Replacements in a nanobody against a Mycobacteriales cupin protein

The target was the (S)-ureidoglycine aminohydrolase cupin domain-containing protein from Mycobacteriales.

Target sequence, possibly a single domain: MTTSTSTSTAVISDARAIELEDWGPLPEATAEPMATAGKKLWTGDGVLEVGLWKCAPGPSRWVFETNESITVLEGRMTVSEEGGQTYDINAGDSAVFAKGWTGTWDIHETILKVYTVF

Starting nanobody binder, numbered sequentially along the chain: QVQLVESGGGLVQPGGSLRLSCAASGITGRIKSNGWYRQAPGKQRELVARSLTYNIIIYADSVKGRFTISRDNDKSTVYLQMNSLKPEDTAVYYCNIYFLSGTLILFDDSWGQGTQVTVSS

This is the structural model for those sequences.
């Protein structure tokens, strides 16, 4: 199910109760396949989108072509900025990855997150 | 070295359809994101459609509802389905592809020869 561009308010009341769609293996995975699932909850103009994303453990490498804000609802991971710092991100934490961010995500326990792409 | 070859262009009447293909060779990973751009004579290259992470897809306003971007990772090929073609869609169409190969490779400045689409009666 894909949402259209909307001016309606979107509320995420109980993310774990939301049925997710199989989005297949993570393209950014660098070792074994990492299963993903998700649901787009709000779509705006251009790249603007809010959704849910679930991803199995494993290492991945990222280059962000857009800005992205995340809030992790479940799981934990370590993110390492290329040439920069390493951060542990746990349930309840939020992070922002600016366009051009390059680094690795190492998911230790299945991540469920709210993402906003802008 | 990765090489991109666009194909599927041609001459069509207004209202017609074409399916463009972009074959990538030399890929050792999965396609991360991909896009289609076009350039008409005397104009700057413009974005037509781009597929990003989370399968976020953006389309130029002028093609929204008529064009559909897609890809086949098994064949290392990206596609642009163009329906309800109009004379203003006449242009050379180019693709680009970002993919993972252990180190992320960005093809922001790599373009092939393109494929010509001409819409006229």
């Amino acid at each position: 199910m894909t949402t259209s561009t909307s001016t309606s308010t979107a509320v995420i009341s109980d993310a774990r109760a939301i049925e997710l769609e199989d989005w297949g293996p993570l393209p950014e995975a660098t070792a074994e396949p990492m299963a993903t699932a998700g649901k787009k909850l709000w779509t705006g103009d251009g790249v603007l989108e809010v959704g849910l994303w679930k991803c199995a453990p494993g290492p991945s490498r990222w280059v962000f072509e857009t800005n992205e804000s995340i809030t992790v609802l479940e799981g934990r991971m370590t993110v390492s900025e290329e040439g920069g710092q390493t951060y542990d991100i746990n349930a309840g934490d939020s992070a922002v990855f600016a366009k051009g961010w390059t680094g690795t995500w190492d998911i230790h326990e299945t991540i469920l997150k709210v993402y906003t792409v802008f | 070295q990765v090489q991109l070859v666009e194909s599927g262009g041609g001459l069509v009447q207004p209202g017609g359809s074409l399916r463009l293909s972009c074959a990538a060779s030399g890929i050792t990973g999965r396609i991360k994101s991909n896009g289609w751009y076009r350039q008409a004579p005397g104009k700057q290259r413009e974005l037509v459609a781009r597929s990003l992470t989370y399968n976020i897809i953006i389309y130029a306003d002028s093609v929204k509802g008529r064009f559909t971007i897609s890809r086949d990772n098994d064949k290392s090929t990206v596609y642009l389905q163009m329906n309800s073609l109009k004379p203003e869609d006449t242009a050379v169409y180019y693709c680009n592809i970002y993919f993972l190969s252990g180190t992320l490779i960005l093809f922001d400045d790599s373009w092939g020869q393109g494929t010509q689409v001409t819409v006229s009666s």

All structures and binding outcomes here were computed, and none was measured in an assay.

The first mutant changed K to I at binder position 32, in CDR1. Binding-wise, it was predicted to be greatly improved. The lysine had lain against target E28, hydrogen-bonded to the V63 backbone and formed a salt bridge with E65. Isoleucine gave up both polar links and packed against P27 and E28, while binder R30 gained packing on target P27 and hydrogen bonds to the backbones of P27 and A29. A compact nonpolar side chain probably let CDR1 settle against this target loop. The mutant became the incumbent, the best design so far and the parent of the next.

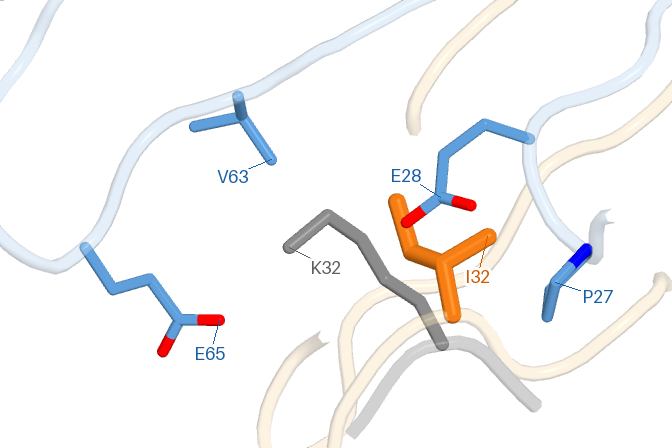
K to I at position 32 near target P27, E28, V63 and E65, with the old side chain gray, the new one orange and target residues blue. Only one of the repeated predictions is pictured each time, with dashes for its possible hydrogen bonds; only those that persist from model to model count as bonds in the text.

When G to K at position 102, in CDR3, was introduced, the predicted complex was no different. Both residues only grazed target T30. Binder Y98 lost its packing on target V63, and binder L100 and T103 lost theirs on T30, at no evident cost. The incumbent stayed.

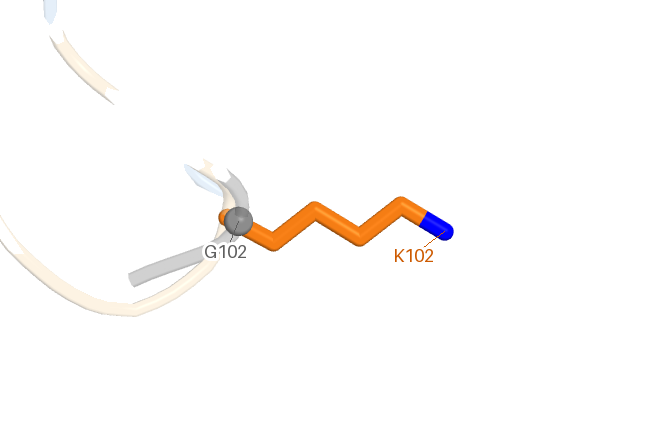
G to K at position 102, with no target residue near enough to draw.

The next mutant combined Y to P at position 54, Y to F at position 98 and I to Y at position 105. The predicted verdict was severe impairment, with no reliable pose. In the incumbent, Y54 of CDR2 packed among target W23, W53, E68, Y115 and V117, hydrogen-bonded to E68 and K113, and reached K40 through its own backbone. In CDR3, Y98 lay on target V63, and I105 on R61, W62 and V63. Proline could hardly fill the tyrosine's pocket, but this mutant could not separate the three effects.

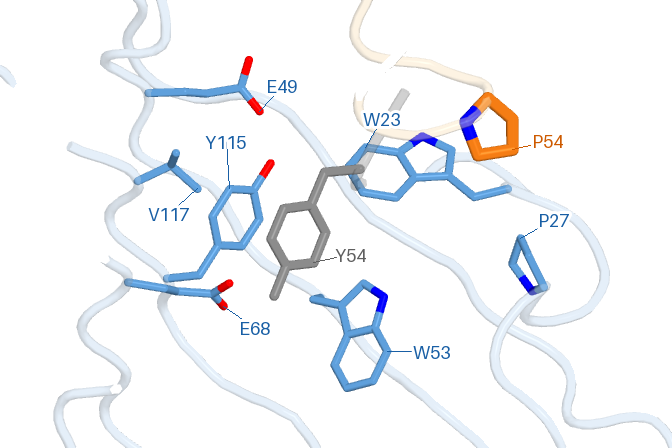
Y to P at position 54, laid onto the earlier pose, with target W23, W53, E68, Y115 and V117.

Y to W at position 54, made alone, was predicted to be worse, and by a wide margin. Again no dependable pose emerged. Tryptophan is aromatic but bulkier, and lacks the hydroxyl that presumably engaged target E68 and K113. Aromatic character alone was evidently not enough, and the incumbent kept its tyrosine.

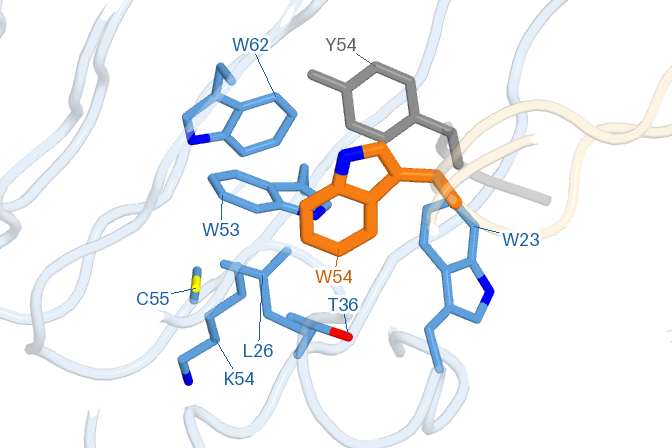
Y to W at position 54, laid onto the earlier pose, with target W23, L26, W53 and W62.

Judged against the incumbent, the mutant with T to V at position 53, in CDR2, had a firmer predicted hold. Threonine had only brushed target E28, W62 and E68, and valine brushed W62, E68 and V117, while binder Y98 stopped packing on target V63. The replacement swapped a hydroxyl for a methyl beside the Y54 pocket, but such light contacts did not explain the gain. This mutant became the incumbent.

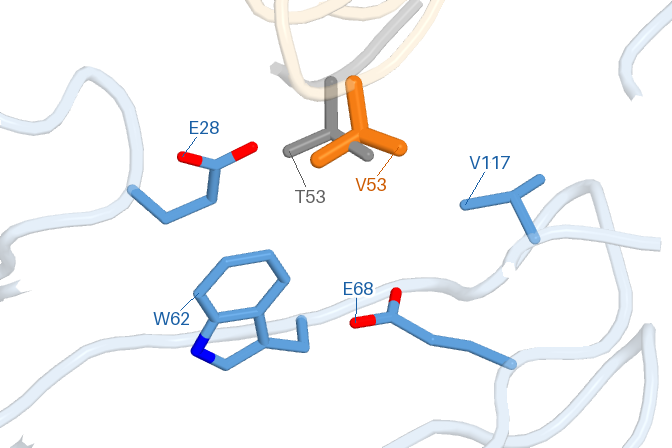
T to V at position 53, with target E28, W62, E68 and V117.

Binding-wise, I to V at position 105 left the prediction unchanged. The shorter side chain kept its packing on target V63 and lost that on R61, suggesting that the extra reach mattered little. The incumbent retained isoleucine.

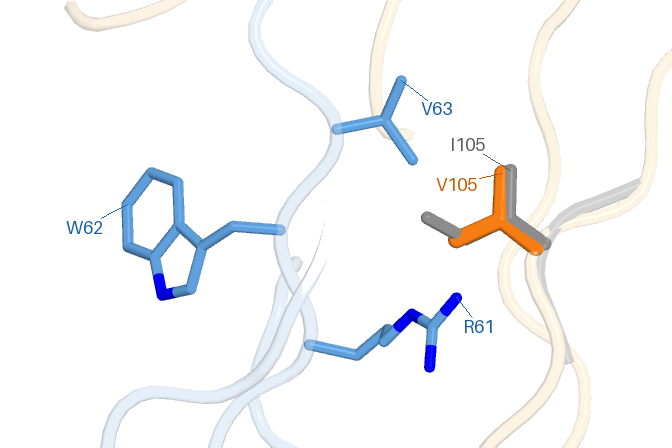
I to V at position 105, with target R61, W62 and V63.

When V to Q at position 53 was introduced, the modelled complex was neither tighter nor weaker. Where valine had made only glancing contacts, glutamine hydrogen-bonded to target T66 and E68. An amide must shed water to form such bonds, which may have cancelled their benefit. Valine stayed.

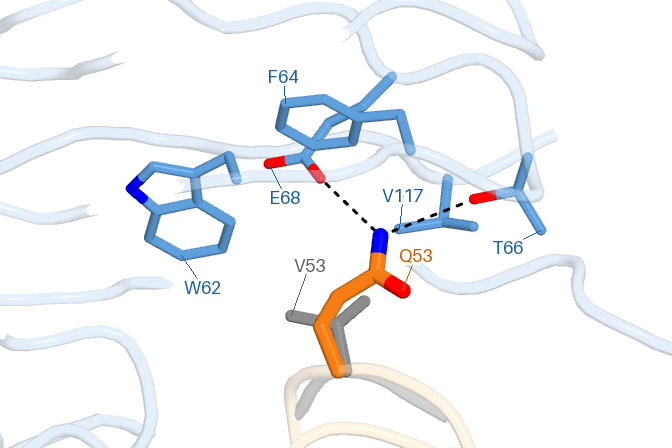
V to Q at position 53, with target W62, F64, T66, E68 and V117.

For Y to D at position 54, the computed verdict was a large impairment, and the binder could not be placed with confidence. Aspartate had no ring to lay against target W23, W53 and Y115, and would have brought a negative charge toward E49 and E68. Both probably counted against it.

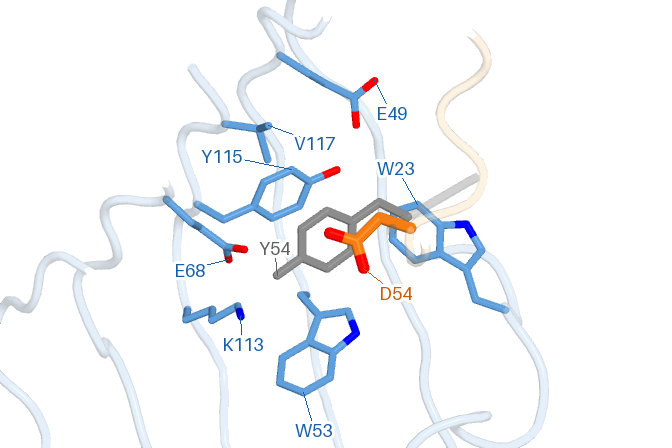
Y to D at position 54, laid onto the earlier pose, with target W23, E49, W53, E68, K113 and Y115.

Another mutant carried I to T at position 32, R to W at position 50 and Y to F at position 54. In short, its predicted binding was far worse, with no trustworthy pose. The replacements put at risk the packing of I32 on target P27 and E28, the salt bridge from R50 in CDR2 to target E65, and the hydrogen bonds of the Y54 hydroxyl. This result alone could not show which mattered.

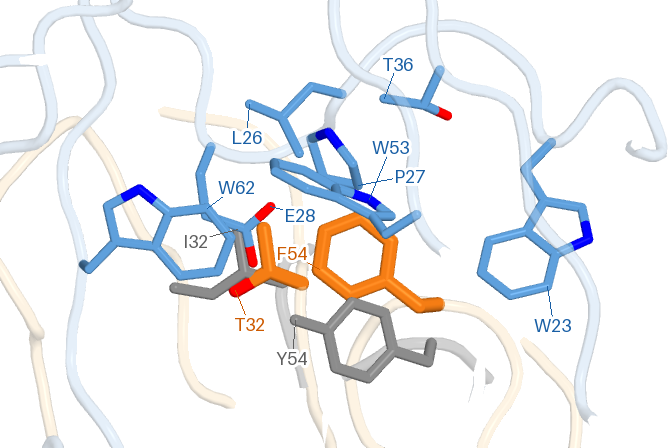
Y to F at position 54 and I to T at position 32, laid onto the earlier pose, with target W23, P27, E28, W53 and W62.

With L to F at position 52, Y to W at position 54 and I to M at position 56, all in CDR2, the predicted hold was much looser than the incumbent's. The binder adopted a different pose. Residue 52 moved from target E65 to P25, L26 and P27, and residue 56 from E49 and V117 to A29, E32 and P33. The tryptophan lay outside the pocket, on target E28, T30, R61 and V63, hydrogen-bonding to the E28 and R61 backbones. Since tryptophan alone had already been very damaging, it was the likeliest cause.

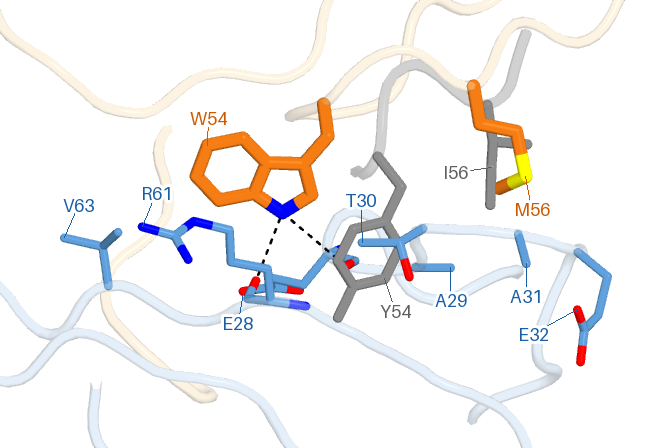
Y to W at position 54 and I to M at position 56, with the old binder laid onto the new pose, near target E28, A29, T30, E32, R61 and V63.

Binding-wise, S to R at position 33, in CDR1, was predicted to be impaired. Serine had made a hydrogen bond to target E65. Arginine packed on E65, formed salt bridges with it and E28, and hydrogen-bonded to the V63 backbone, so the contacts alone did not account for the loss. They resembled those of the original K32, hinting that a long, positively charged side chain was costly to accommodate here. Serine stayed.

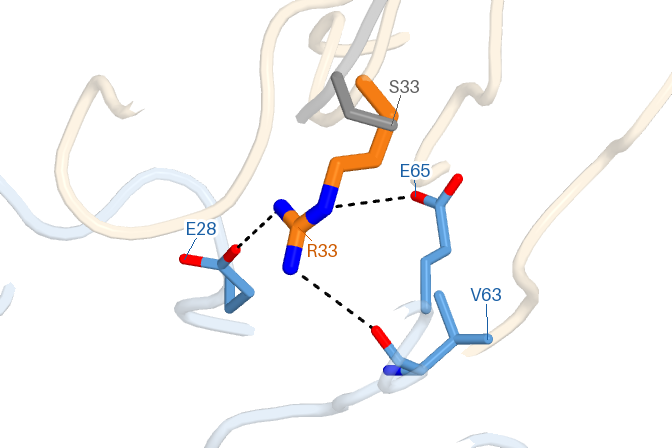
S to R at position 33, with target E28, V63 and E65.

When Y to F at position 54 was introduced by itself, the predicted complex was far weaker and had no reliable pose. Phenylalanine differs from tyrosine only by the missing hydroxyl, so this was the clearest evidence that the hydrogen bonds to target E68 and K113 mattered. This replacement could also have sufficed to explain the earlier triple mutant that contained it.

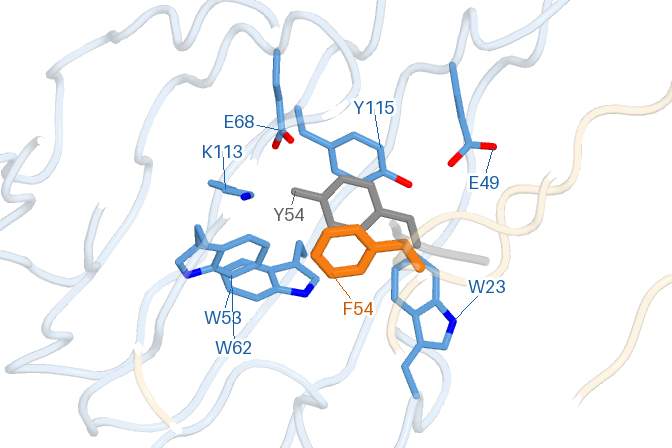
Y to F at position 54, laid onto the earlier pose, with target W23, W53, E68, K113 and Y115.

For N to G at position 55, I to L at position 58 and I to V at position 105 together, the predicted verdict was no change. Glycine kept the hydrogen bond to target K40, which used the binder's backbone and needed no side chain. Leucine, in CDR2, still packed on target G46 and V47, valine this time reached both R61 and V63, and binder Y98 regained target V63. The incumbent stood.

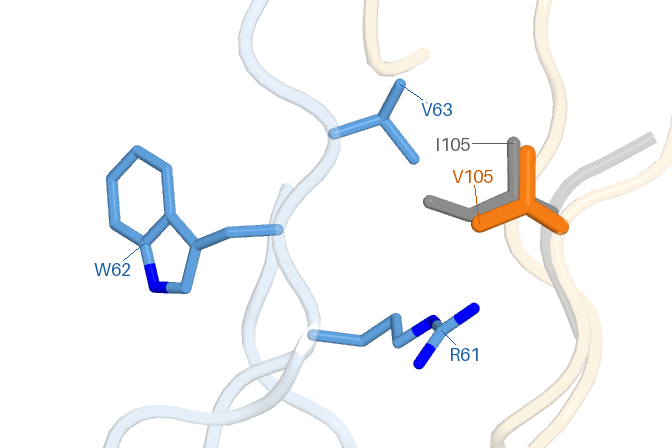
I to V at position 105, with target R61, W62 and V63.

In a word, Y to R at position 98 was predicted to be neutral. Tyrosine had packed on target E65, and arginine kept that contact while adding a salt bridge. Binder S33 and R50 already engaged E65, so another partner may have had little to offer. The replacement was not kept.

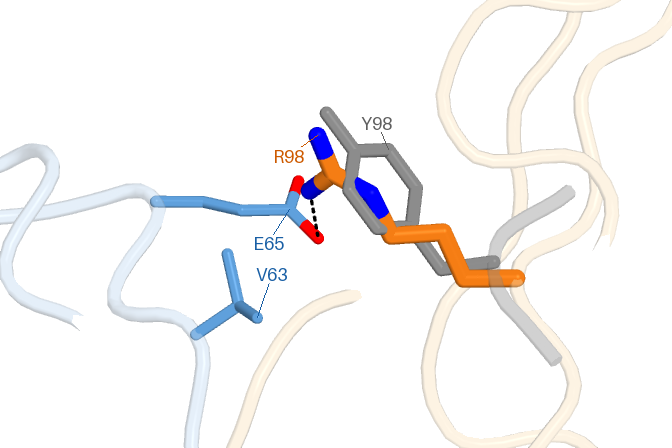
Y to R at position 98, with target V63 and E65.

Judged against the incumbent, L to F at position 52 gave neither a firmer nor a looser predicted hold. Leucine had packed on target E65, and the larger ring extended to V47 and T66 as well. The site apparently had room for bulk without rewarding it, and leucine stayed.

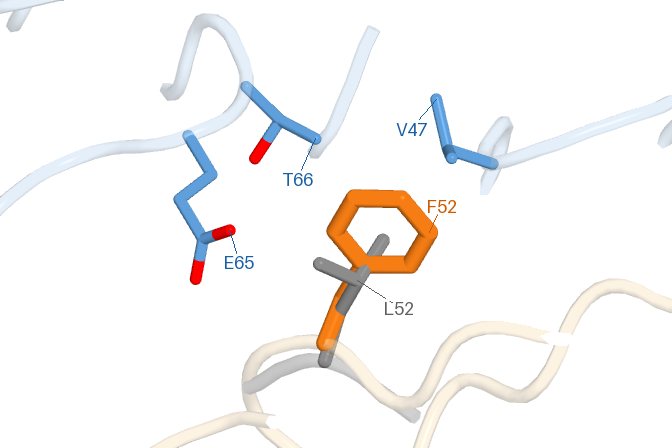
L to F at position 52, with target V47, E65 and T66.

A further mutant combined Y to M at position 54, I to L at position 58 and L to I at position 100. Binding-wise, it was predicted to be badly impaired. The pose changed, leaving neither residue 54 nor 58 in stable contact with the target, while residue 100 in CDR3 shifted from target E28 and R61 to P27 and E28. Leucine at 58 had been tolerated before, and methionine lacks both ring and hydroxyl, so position 54 was the main suspect, though it was not isolated.

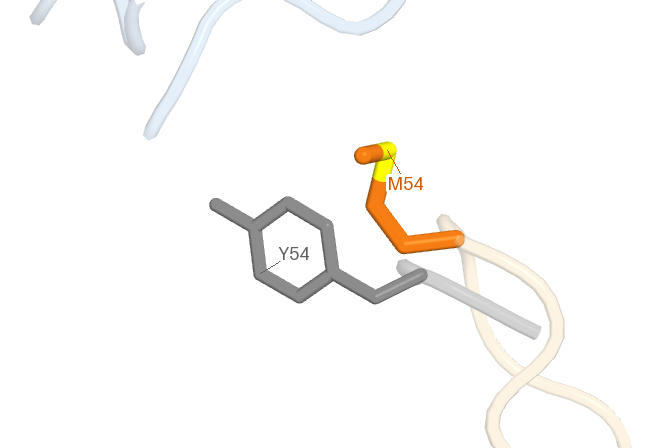
Y to M at position 54, with the old binder laid onto the new pose and no target residue near enough to draw.

When V to Q at position 53, I to D at position 58 and Y to L at position 98 were introduced together, the predicted complex was tighter. Glutamine hydrogen-bonded to target E68, aspartate lay on G46 and V47 as isoleucine had, and residue 98 moved from E65 to V63. Binder L52 and I56 gained packing on target V47, while binder R50 lost its salt bridge to E65. Glutamine alone had been neutral and the other two were never tried singly, so no one replacement could be credited. All three were kept.

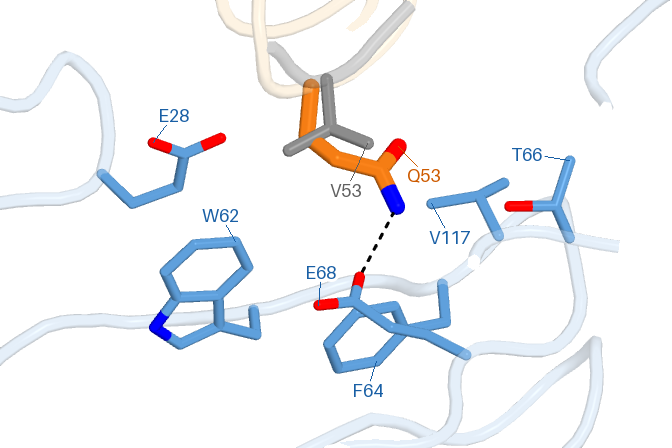
V to Q at position 53, with target E28, W62, F64, T66, E68 and V117.

That mutant was the best design overall, with a confidently modelled interface and far better predicted binding than the start. It carried K to I at position 32, T to Q at position 53, I to D at position 58 and Y to L at position 98.

Final sequence: QVQLVESGGGLVQPGGSLRLSCAASGITGRIISNGWYRQAPGKQRELVARSLQYNIIDYADSVKGRFTISRDNDKSTVYLQMNSLKPEDTAVYYCNILFLSGTLILFDDSWGQGTQVTVSS

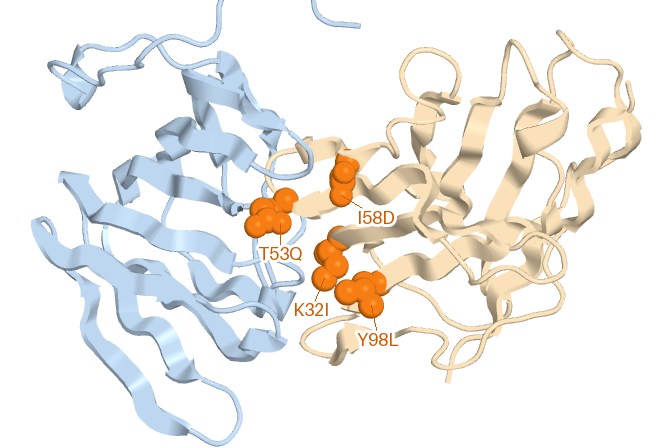
The whole final complex, with the target pale blue, the binder pale orange and side chains that differ from the start as orange spheres.

Above all, the predictions favored tyrosine at binder position 54, its ring among target W23, W53, Y115 and V117 and its hydroxyl toward E68 and K113. Every mutant lacking it fared far worse. In CDR1 they favored isoleucine at 32 against target P27 and E28, with R30 bonding to that loop's backbone and a small serine at 33 facing E65. Valine or glutamine served at 53. Nonpolar side chains completed the interface, with binder L52 and I56 on target V47, L98 and I105 on V63, and L100 on E28, T30 and R61. Binder positions 52, 55, 58, 98, 102 and 105 tolerated some variety. The things to avoid were any replacement of Y54 and long, positively charged side chains at 32 or 33. Despite the target's exposed glutamates, added salt bridges brought no predicted gain.